# Nanobody recognition of an actinomycete EthD protein

The nanobody in this study covered a mixed surface on the EthD protein of Actinomycetes, made up of a helical region, a β-strand and the loop between them. All structures and binding outcomes here were computed, not measured.

Target sequence: MYQLTAVYAHPADPESFVAHYRDTHAKIAAQLPGAAFYDWHVCETLDGSTPPFFLAAVIGWESKDVAIASLGSDVGQRAVADLANFADAGCEMQFGEVTVEVPRP

Starting nanobody: QVQLVESGGGSVQAGGSLRLSCAASGTTDSIKAYGWFRQAPGKEREGVAALSVFFDVGYYADSVKGRFTVSLDNAKNTVYLQMNSLKPEDTALYYCAADTRMRLGTLKPEDWDYWGQGTQVTVSA

A model of the two together, with the target as the first chain:
Amino acid sequence: MYQLTAVYAHPADPESFVAHYRDTHAKIAAQLPGAAFYDWHVCETLDGSTPPFFLAAVIGWESKDVAIASLGSDVGQRAVADLANFADAGCEMQFGEVTVEVPRP
Amino acid sequence: QVQLVESGGGSVQAGGSLRLSCAASGTTDSIKAYGWFRQAPGKEREGVAALSVFFDVGYYADSVKGRFTVSLDNAKNTVYLQMNSLKPEDTALYYCAADTRMRLGTLKPEDWDYWGQGTQVTVSA
Repeated sequence: MYQLTAVYAHPADPESFVAHYRDTHAKIAAQLPGAAFYDWHVCETLDGSTPPFFLAAVIGWESKDVAIASLGSDVGQRAVADLANFADAGCEMQFGEVTVEVPRP
Repeated sequence: QVQLVESGGGSVQAGGSLRLSCAASGTTDSIKAYGWFRQAPGKEREGVAALSVFFDVGYYADSVKGRFTVSLDNAKNTVYLQMNSLKPEDTALYYCAADTRMRLGTLKPEDWDYWGQGTQVTVSA
């Protein structure tokens, strides 16, 4: 399993960001070919302080080659292009092979 | 560790075209994105276009969409800005920038690691 972790910095308008992400961006990204899972959350802290990132998302594929093909597809290009519509503080992407210690339910 | 040198600036009449080049040297394999920025006299530096190296996706400020195209010759470590249908308001000093983090969607100058010296573009009415 190969995973993308995407983190978004704090936008100028958080409510507008979440609305666009939920209603438009996530719908595009959910169509990424071969995606085995996709989830996201608005970040918070256990003590109520401001987290270093505003929103985090994870997407997994069966392998690195499947992930590369998926992100290079028409859907992948549309998802990346859509970042300009809401991610005014940017999105940082990190990739890696998944080591499962405790399986998800 | 990254150096950027812009070229191709000059004077052109409105409606004309220019192609800017930015040659990157140094640790160029660390570059994840290229950007073009501009600064008109008395104004703050603003983002014009950017290109993700891995995704090969360009994104643009609204003021230049459909007129400007960013592209990369990865073999030459050279990024280009093709500027068509130029307007007097496009007159500015144009900067090349590079980002070494996989960061997309931002045209904010503070998010970019390396900068060139700039090349002047002047568009007369």

Numbering is sequential along each chain and follows no antibody convention. At the start, the binder's CDR2 lay against the target's helical region, around Leu71 and Val80, while CDR3 followed the target strand from Cys91 to Phe95. Each trial mutated the running best, initially the starting nanobody.

## Trial 1: Phe55→Met

Predicted affinity with Phe55→Met was severely compromised. The CDR2 phenylalanine had rested against target Leu71, Val80 and Met93, and the variant could not be placed reliably. Methionine is also hydrophobic, but its flexible chain probably filled this patch less well than a rigid ring.

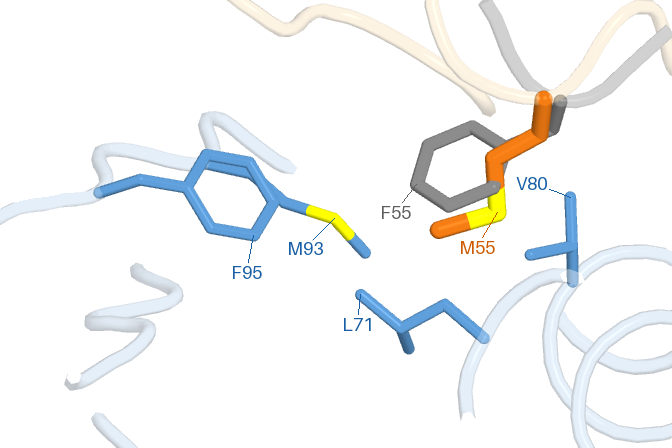
Phe55→Met beside target Leu71, Val80, Met93 and Phe95, with the old side chain gray, the new one orange and target residues blue. Here and below, any dashes link polar atoms that lie close in one sampled model; the text counts only contacts that most of the models share.

## Trial 2: Gly105→Ser + Asp111→Glu

Gly105→Ser + Asp111→Glu was predicted to destabilize the complex. Both CDR3 residues had been peripheral, Gly105 grazing target Leu83, Ala87 and Asp88, and Asp111 grazing target Ala89. The variant's placement was uncertain, and such faint contacts did not explain the loss.

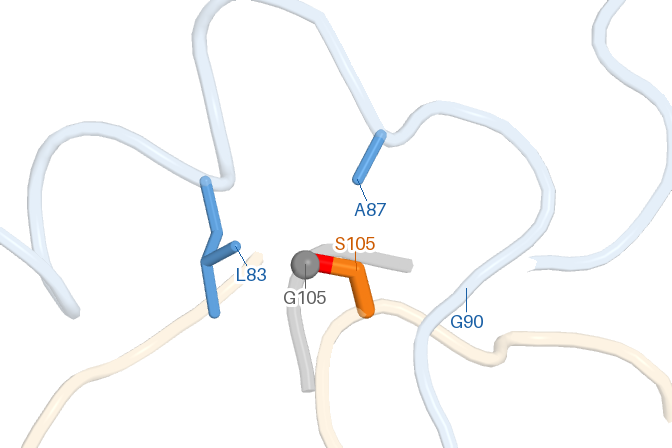
Gly105→Ser near target Leu83, Ala87 and Gly90.

## Trial 3: Phe55→Tyr + Leu104→Ile

With Phe55→Tyr + Leu104→Ile, modelled binding was much weaker. Leu104 in CDR3 had nestled against target Val80, Leu83 and Met93, with a backbone hydrogen bond to target Cys91. No dependable binding geometry emerged. Either isoleucine's branch beside the backbone or tyrosine's hydroxyl in a nonpolar patch could have been responsible.

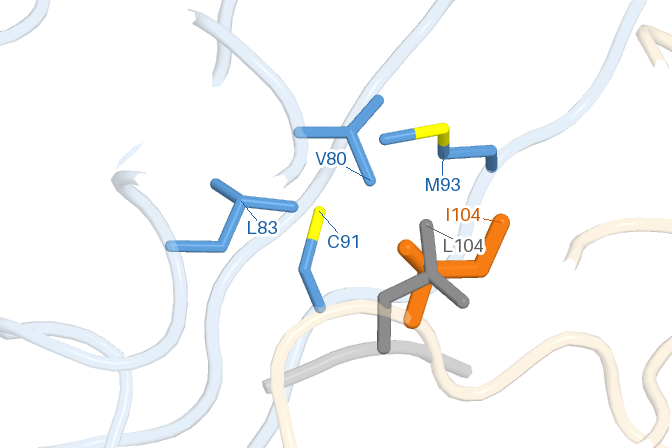
Leu104→Ile among target Val80, Leu83, Cys91 and Met93.

## Trial 4: Tyr59→Asp + Leu104→Phe

The outcome of Tyr59→Asp + Leu104→Phe was a predicted loss of binding. Tyr59 in CDR2 had only brushed target Ala84, whereas Leu104 was closely engaged. The new arrangement was unresolved, so a bulky ring at 104 and a charge near the helix both remained possible causes.

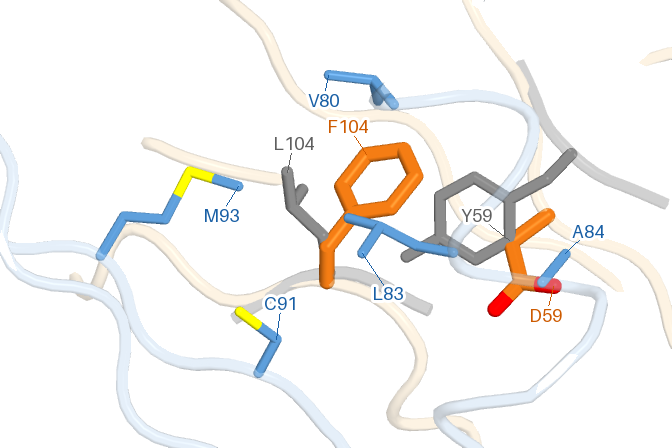
Tyr59→Asp + Leu104→Phe with target Val80, Leu83, Ala84, Cys91 and Met93.

## Trial 5: Arg103→Leu + Thr106→Ser

In predicted binding, Arg103→Leu + Thr106→Ser was a large step backward. In CDR3, Arg103 had lain against target Glu92, and Thr106 against target Gly90. The pair removed a positive charge and a methyl group, but without a reliable structure neither could be blamed.

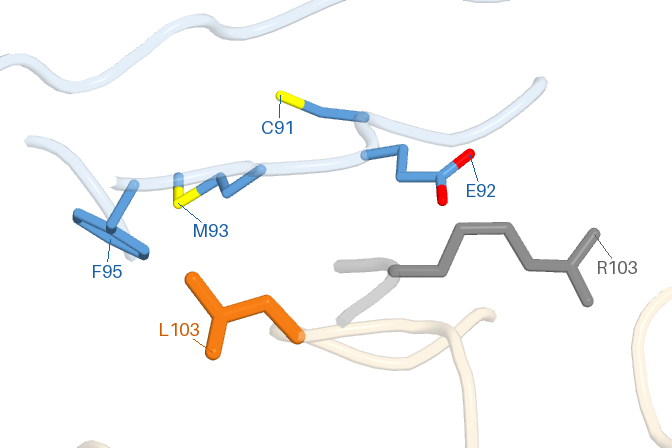
Arg103→Leu, overlaid on the earlier pose, near target Cys91, Glu92, Met93 and Phe95.

## Trial 6: Val57→Ala

Applied to the running best, Val57→Ala disfavored modelled binding. This CDR2 valine had sat against target Gln77, Val80 and Ala81. The variant's position was uncertain, but alanine was probably too small to cover that stretch of helix.

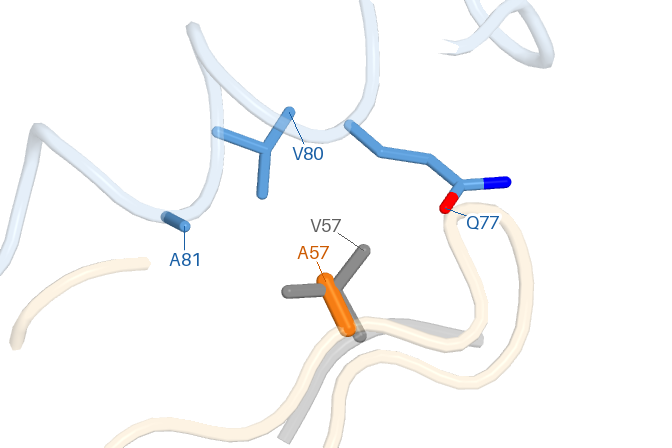
Val57→Ala facing target Gln77, Val80 and Ala81.

## Trial 7: Arg103→Leu + Gly105→Ala

Arg103→Leu + Gly105→Ala sharply compromised predicted affinity and gave no trustworthy complex. It removed the arginine beside target Glu92 and reduced backbone freedom near target Leu83 and Ala87. Leu103 had now featured in both this loss and that of trial 5, though never alone.

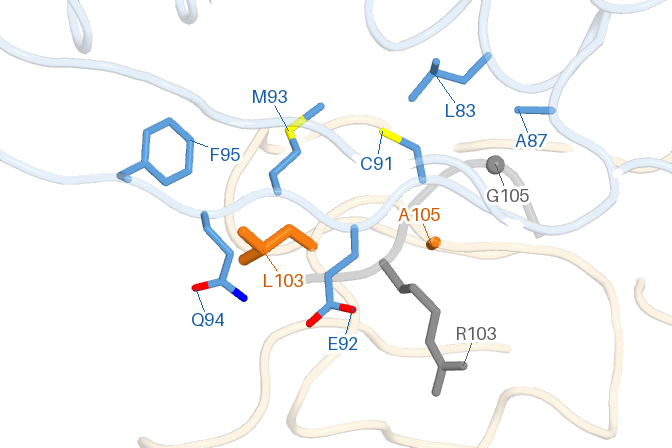
Arg103→Leu + Gly105→Ala, overlaid on the earlier pose, near target Leu83, Ala87 and Cys91 to Phe95.

## Trial 8: Leu104→Pro

Leu104→Pro was predicted to destabilize the complex greatly, and its geometry remained unsettled. Proline lacks an amide hydrogen and restricts the backbone, so it probably disrupted pairing with target Cys91 while giving up leucine's reach toward target Val80, Leu83 and Met93.

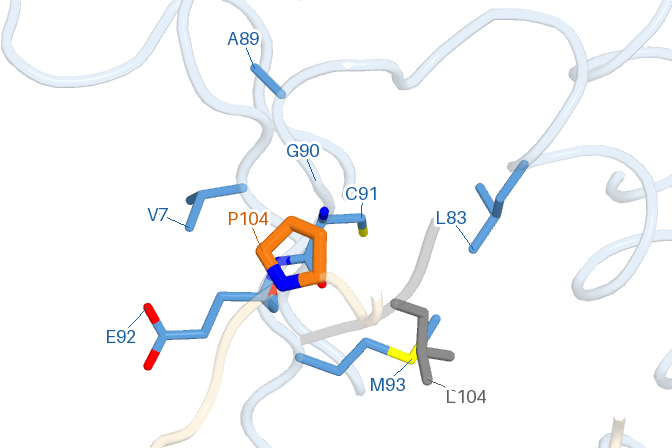
Leu104→Pro, overlaid on the earlier pose, near target Val7, Leu83 and Ala89 to Met93.

## Trial 9: Met102→Val

If Met102→Val were made, binding would be expected to suffer. This CDR3 methionine had formed a backbone hydrogen bond with target Met93 and laid its side chain across target Met93 and Phe95. The variant had no well-defined placement, but the shorter, branched valine probably could not span that surface.

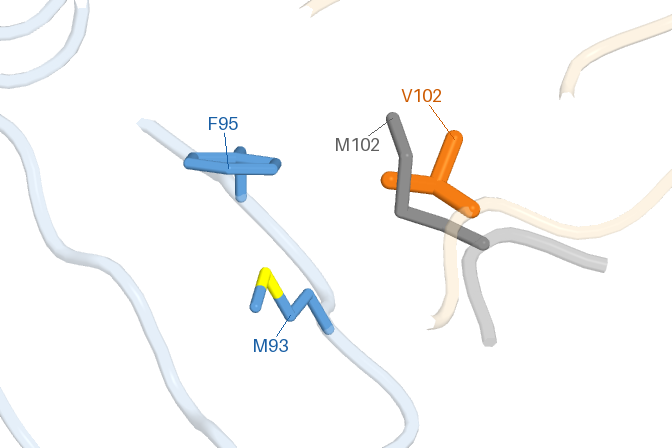
Met102→Val beside target Met93 and Phe95.

## Trial 10: Phe55→Tyr + Arg101→Gly

Phe55→Tyr + Arg101→Gly brought a large predicted loss of binding. Arg101 in CDR3 had only skimmed target Glu92, while Phe55 occupied the hydrophobic patch. No reliable complex was obtained. The recurrence of Tyr55 cast suspicion on its hydroxyl, although glycine could also have loosened CDR3.

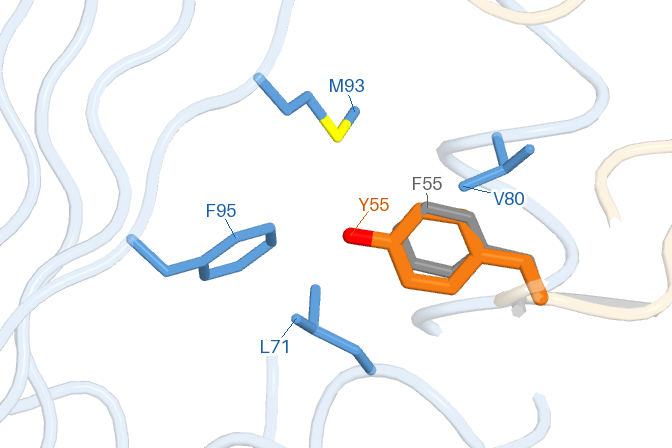
Phe55→Tyr, overlaid on the earlier pose, with target Leu71, Val80, Met93 and Phe95.

## Trial 11: Asp99→Leu

In predicted binding, Asp99→Leu was an improvement and became the running best. Neither side chain at this CDR3 position made lasting contact with the target. Elsewhere, Phe55 gained a backbone hydrogen bond to target Gln77, Tyr59 settled against target Ala84, and Arg103 hydrogen-bonded to the backbone of target Ala89. The effect was presumably indirect, perhaps through a better-supported loop conformation.

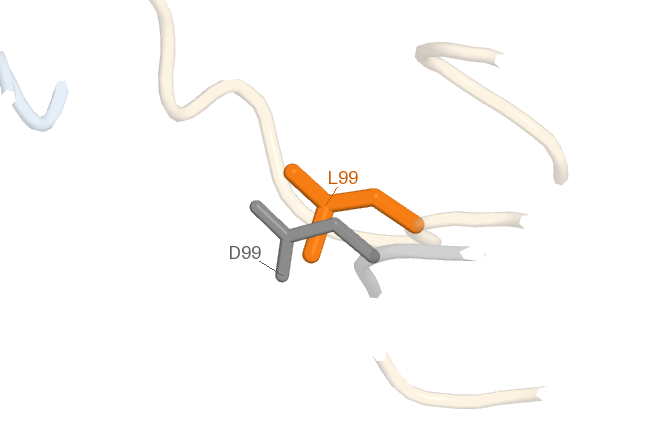
Asp99→Leu, with no target residue close enough to be drawn.

## Trial 12: Thr106→Ser

Thr106→Ser was essentially binding-neutral in the model and was not kept. Threonine now only grazed target Ala89 and Gly90, and serine touched target Ala87 through Gly90 just as lightly. The methyl group apparently contributed little in this background.

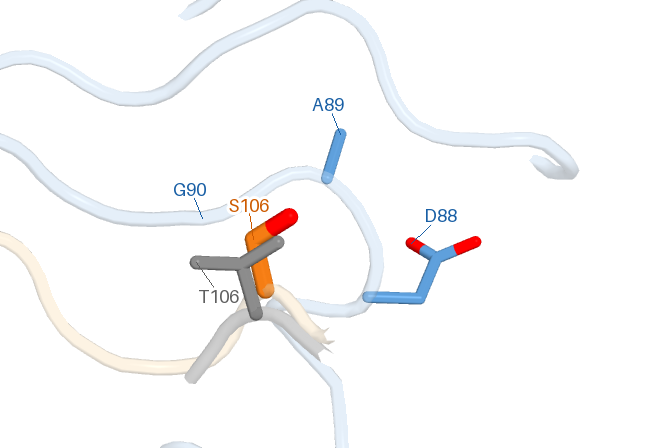
Thr106→Ser near target Asp88, Ala89 and Gly90.

## Trial 13: Phe55→Met + Val57→Thr

Predicted affinity fell steeply with Phe55→Met + Val57→Thr, and the binder could not be positioned with confidence. Met55 had already been costly alone in the starting design. Threonine kept valine's shape but introduced a hydroxyl beside target Val80 and Ala81, an effect that could not be separated here.

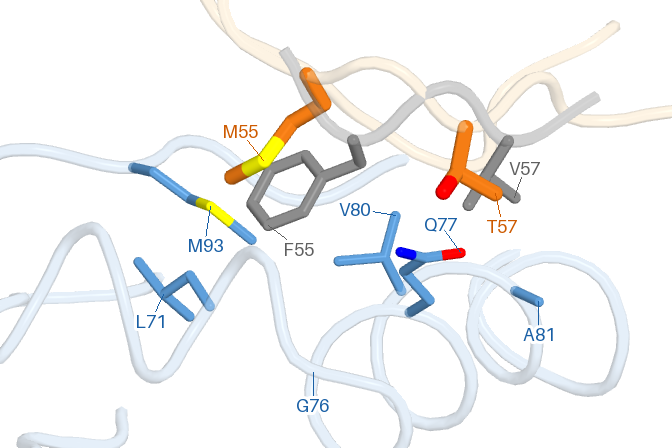
Phe55→Met + Val57→Thr with target Leu71, Gln77, Val80, Ala81 and Met93.

## Trial 14: Leu104→Asp + Gly105→Ile

Leu104→Asp + Gly105→Ile strongly destabilized the computed complex, leaving its structure uncertain. Placing a carboxylate among target Val80, Leu83 and Met93 would carry a heavy desolvation cost. Isoleucine may also have strained the loop where glycine had skirted target Ala87, Asp88 and Gly90.

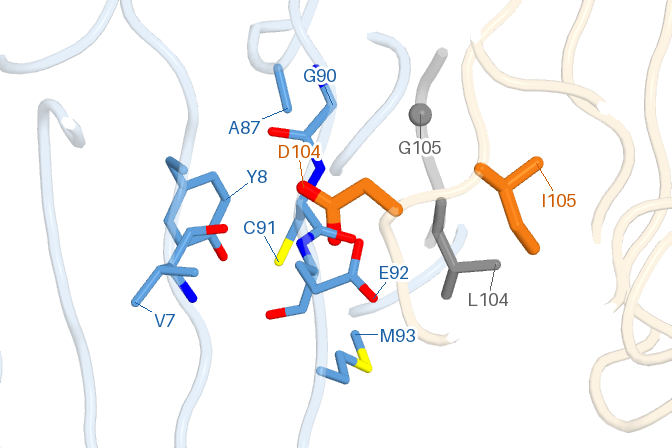
Leu104→Asp + Gly105→Ile, overlaid on the earlier pose, near target Val7, Tyr8, Ala87 and Gly90 to Met93.

## Trial 15: Gly105→Tyr

With Gly105→Tyr, expected binding was about the same, and the mutation was not kept. Tyrosine lay against target Leu83 and Ala84 and hydrogen-bonded to the backbone of target Val80. However, the binder's Tyr59 lost its own hydrogen bond to that backbone and its contact with Ala84, while Val57 left target Ala81. One tyrosine seemed merely to have displaced another.

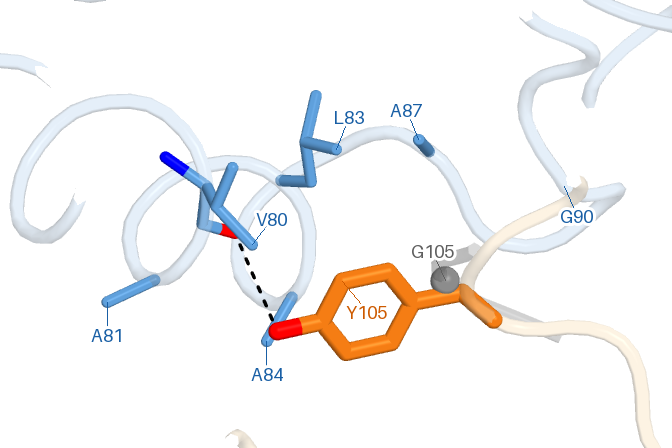
Gly105→Tyr near target Val80, Ala81, Leu83, Ala84 and Ala87.

## Trial 16: Val57→Pro + Thr106→Leu

The outcome of Val57→Pro + Thr106→Leu was a large predicted loss of binding, with no dependable geometry. Val57 had been firmly seated on the target helix and Thr106 was peripheral, so distortion of CDR2 by proline was the likelier cause, though it was not isolated.

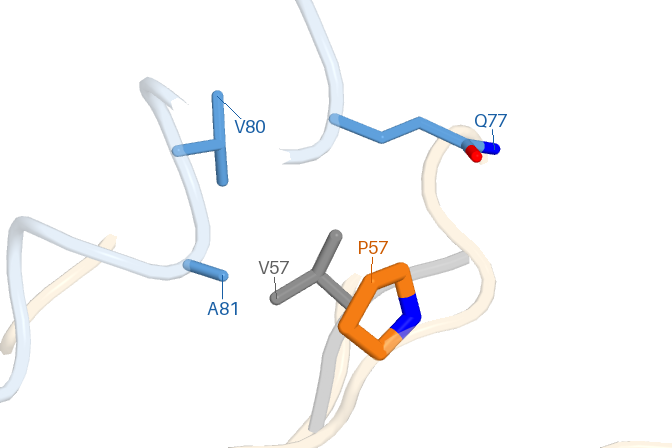
Val57→Pro, overlaid on the earlier pose, facing target Gln77, Val80 and Ala81.

## Trial 17: Val57→Phe

In modelled binding, Val57→Phe was a step backward. The ring kept contact with target Gln77 and Val80 but exchanged Ala81 for Gly72. The binder's Phe54 lost contact with target Leu71, and Phe55 lost both its contact with target Val80 and its hydrogen bond to target Gln77. The extra bulk apparently unseated its neighbors.

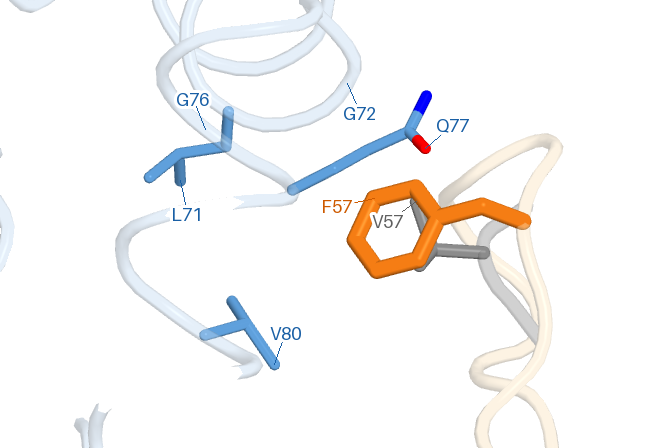
Val57→Phe, with the old binder overlaid on the new pose, near target Leu71, Gly72, Gln77 and Val80.

## Trial 18: Arg103→Leu + Thr106→Phe

Applied to the running best, Arg103→Leu + Thr106→Phe favored predicted binding and was carried forward. Arginine's salt bridge with target Glu92 and hydrogen bond to target Ala89 gave way to leucine lying along target Gly90, Cys91 and Glu92. Phe106 only brushed target Asp88. Closer packing on the strand may have offset the lost polar bonds, though neither mutation was isolated. Unlike trials 5 and 7, this one placed Leu103 in a background containing Leu99, and with a different partner mutation.

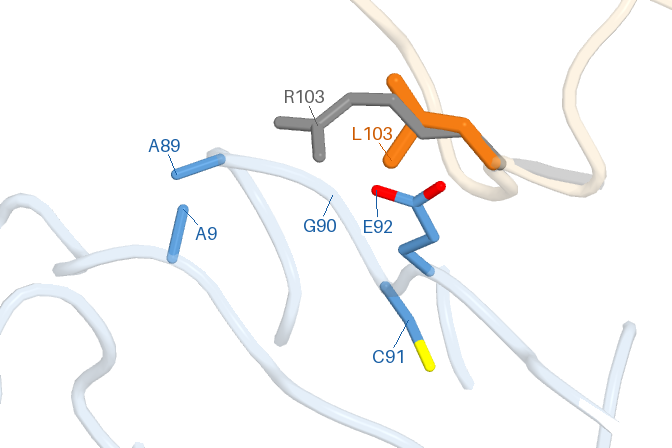
Arg103→Leu near target Ala9, Ala89, Gly90, Cys91 and Glu92.

## Trial 19: Gly105→Ser + Phe106→Ser

Predicted affinity improved with Gly105→Ser + Phe106→Ser, and both were kept. Where glycine had made no persistent contact, Ser105 rested against target Leu83 and hydrogen-bonded to the backbones of target Leu83 and Ala87. Ser106 stayed peripheral, near target Ala89 and Gly90. The binder's Lys108 gained contact with target Ala89, while Phe54 lost target Ile68. The new hydrogen bonds plausibly contributed, but Ser105 had accompanied a loss in trial 2, so any benefit may depend on context.

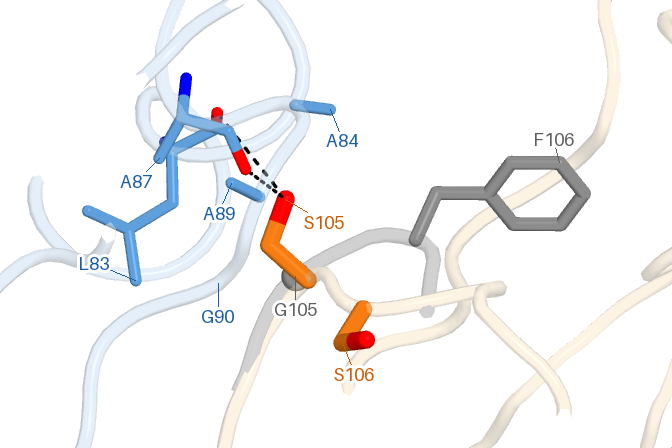
Gly105→Ser + Phe106→Ser near target Leu83, Ala84, Ala87, Ala89 and Gly90.

## The final design

The best design overall carried Asp99→Leu + Arg103→Leu + Gly105→Ser + Thr106→Ser. Its interface was confidently modelled, and it was predicted to bind far better than the starting nanobody.

Final sequence: QVQLVESGGGSVQAGGSLRLSCAASGTTDSIKAYGWFRQAPGKEREGVAALSVFFDVGYYADSVKGRFTVSLDNAKNTVYLQMNSLKPEDTALYYCAALTRMLLSSLKPEDWDYWGQGTQVTVSA

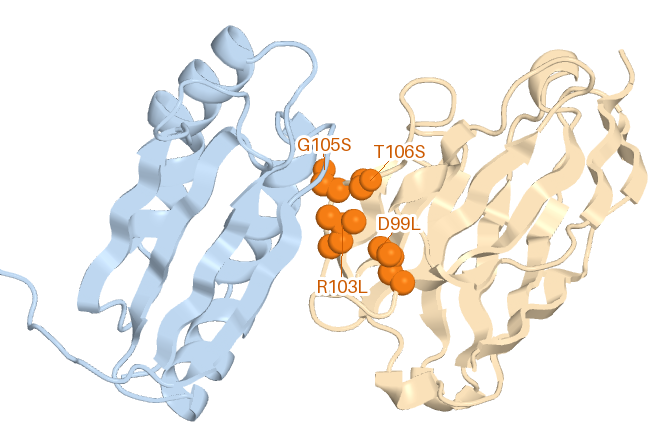
The final complex, with the target pale blue, the binder pale orange and side chains that differ from the start as orange spheres.

## What this target wants from a binder

The predictions favored a closely fitted hydrophobic core around target Val80 and Met93. The binder supplied it through an aromatic Phe55, a compact Val57, a long Met102 and Leu104, with the backbones of 102 and 104 paired to target Met93 and Cys91. Every variant that altered these positions fared worse. Proline or charge in this core, added hydroxyls at 55 or 57, and either shrinking or enlarging Val57 appeared best avoided, although several of these changes were tested only in pairs.

Around the core, the favored design used Tyr59 and a small, polar Ser105 to hydrogen-bond to the target backbone, Leu103 to lie along the strand, and Arg101 to form a salt bridge with target Glu92. Position 106 tolerated both small and large residues, whereas tyrosine at 105 only traded contacts. Away from the interface, leucine was preferred to aspartate at 99. Context mattered: Leu103 with Ser106 was strongly disfavored in the starting nanobody, yet belonged to the best predicted binder alongside Leu99 and Ser105.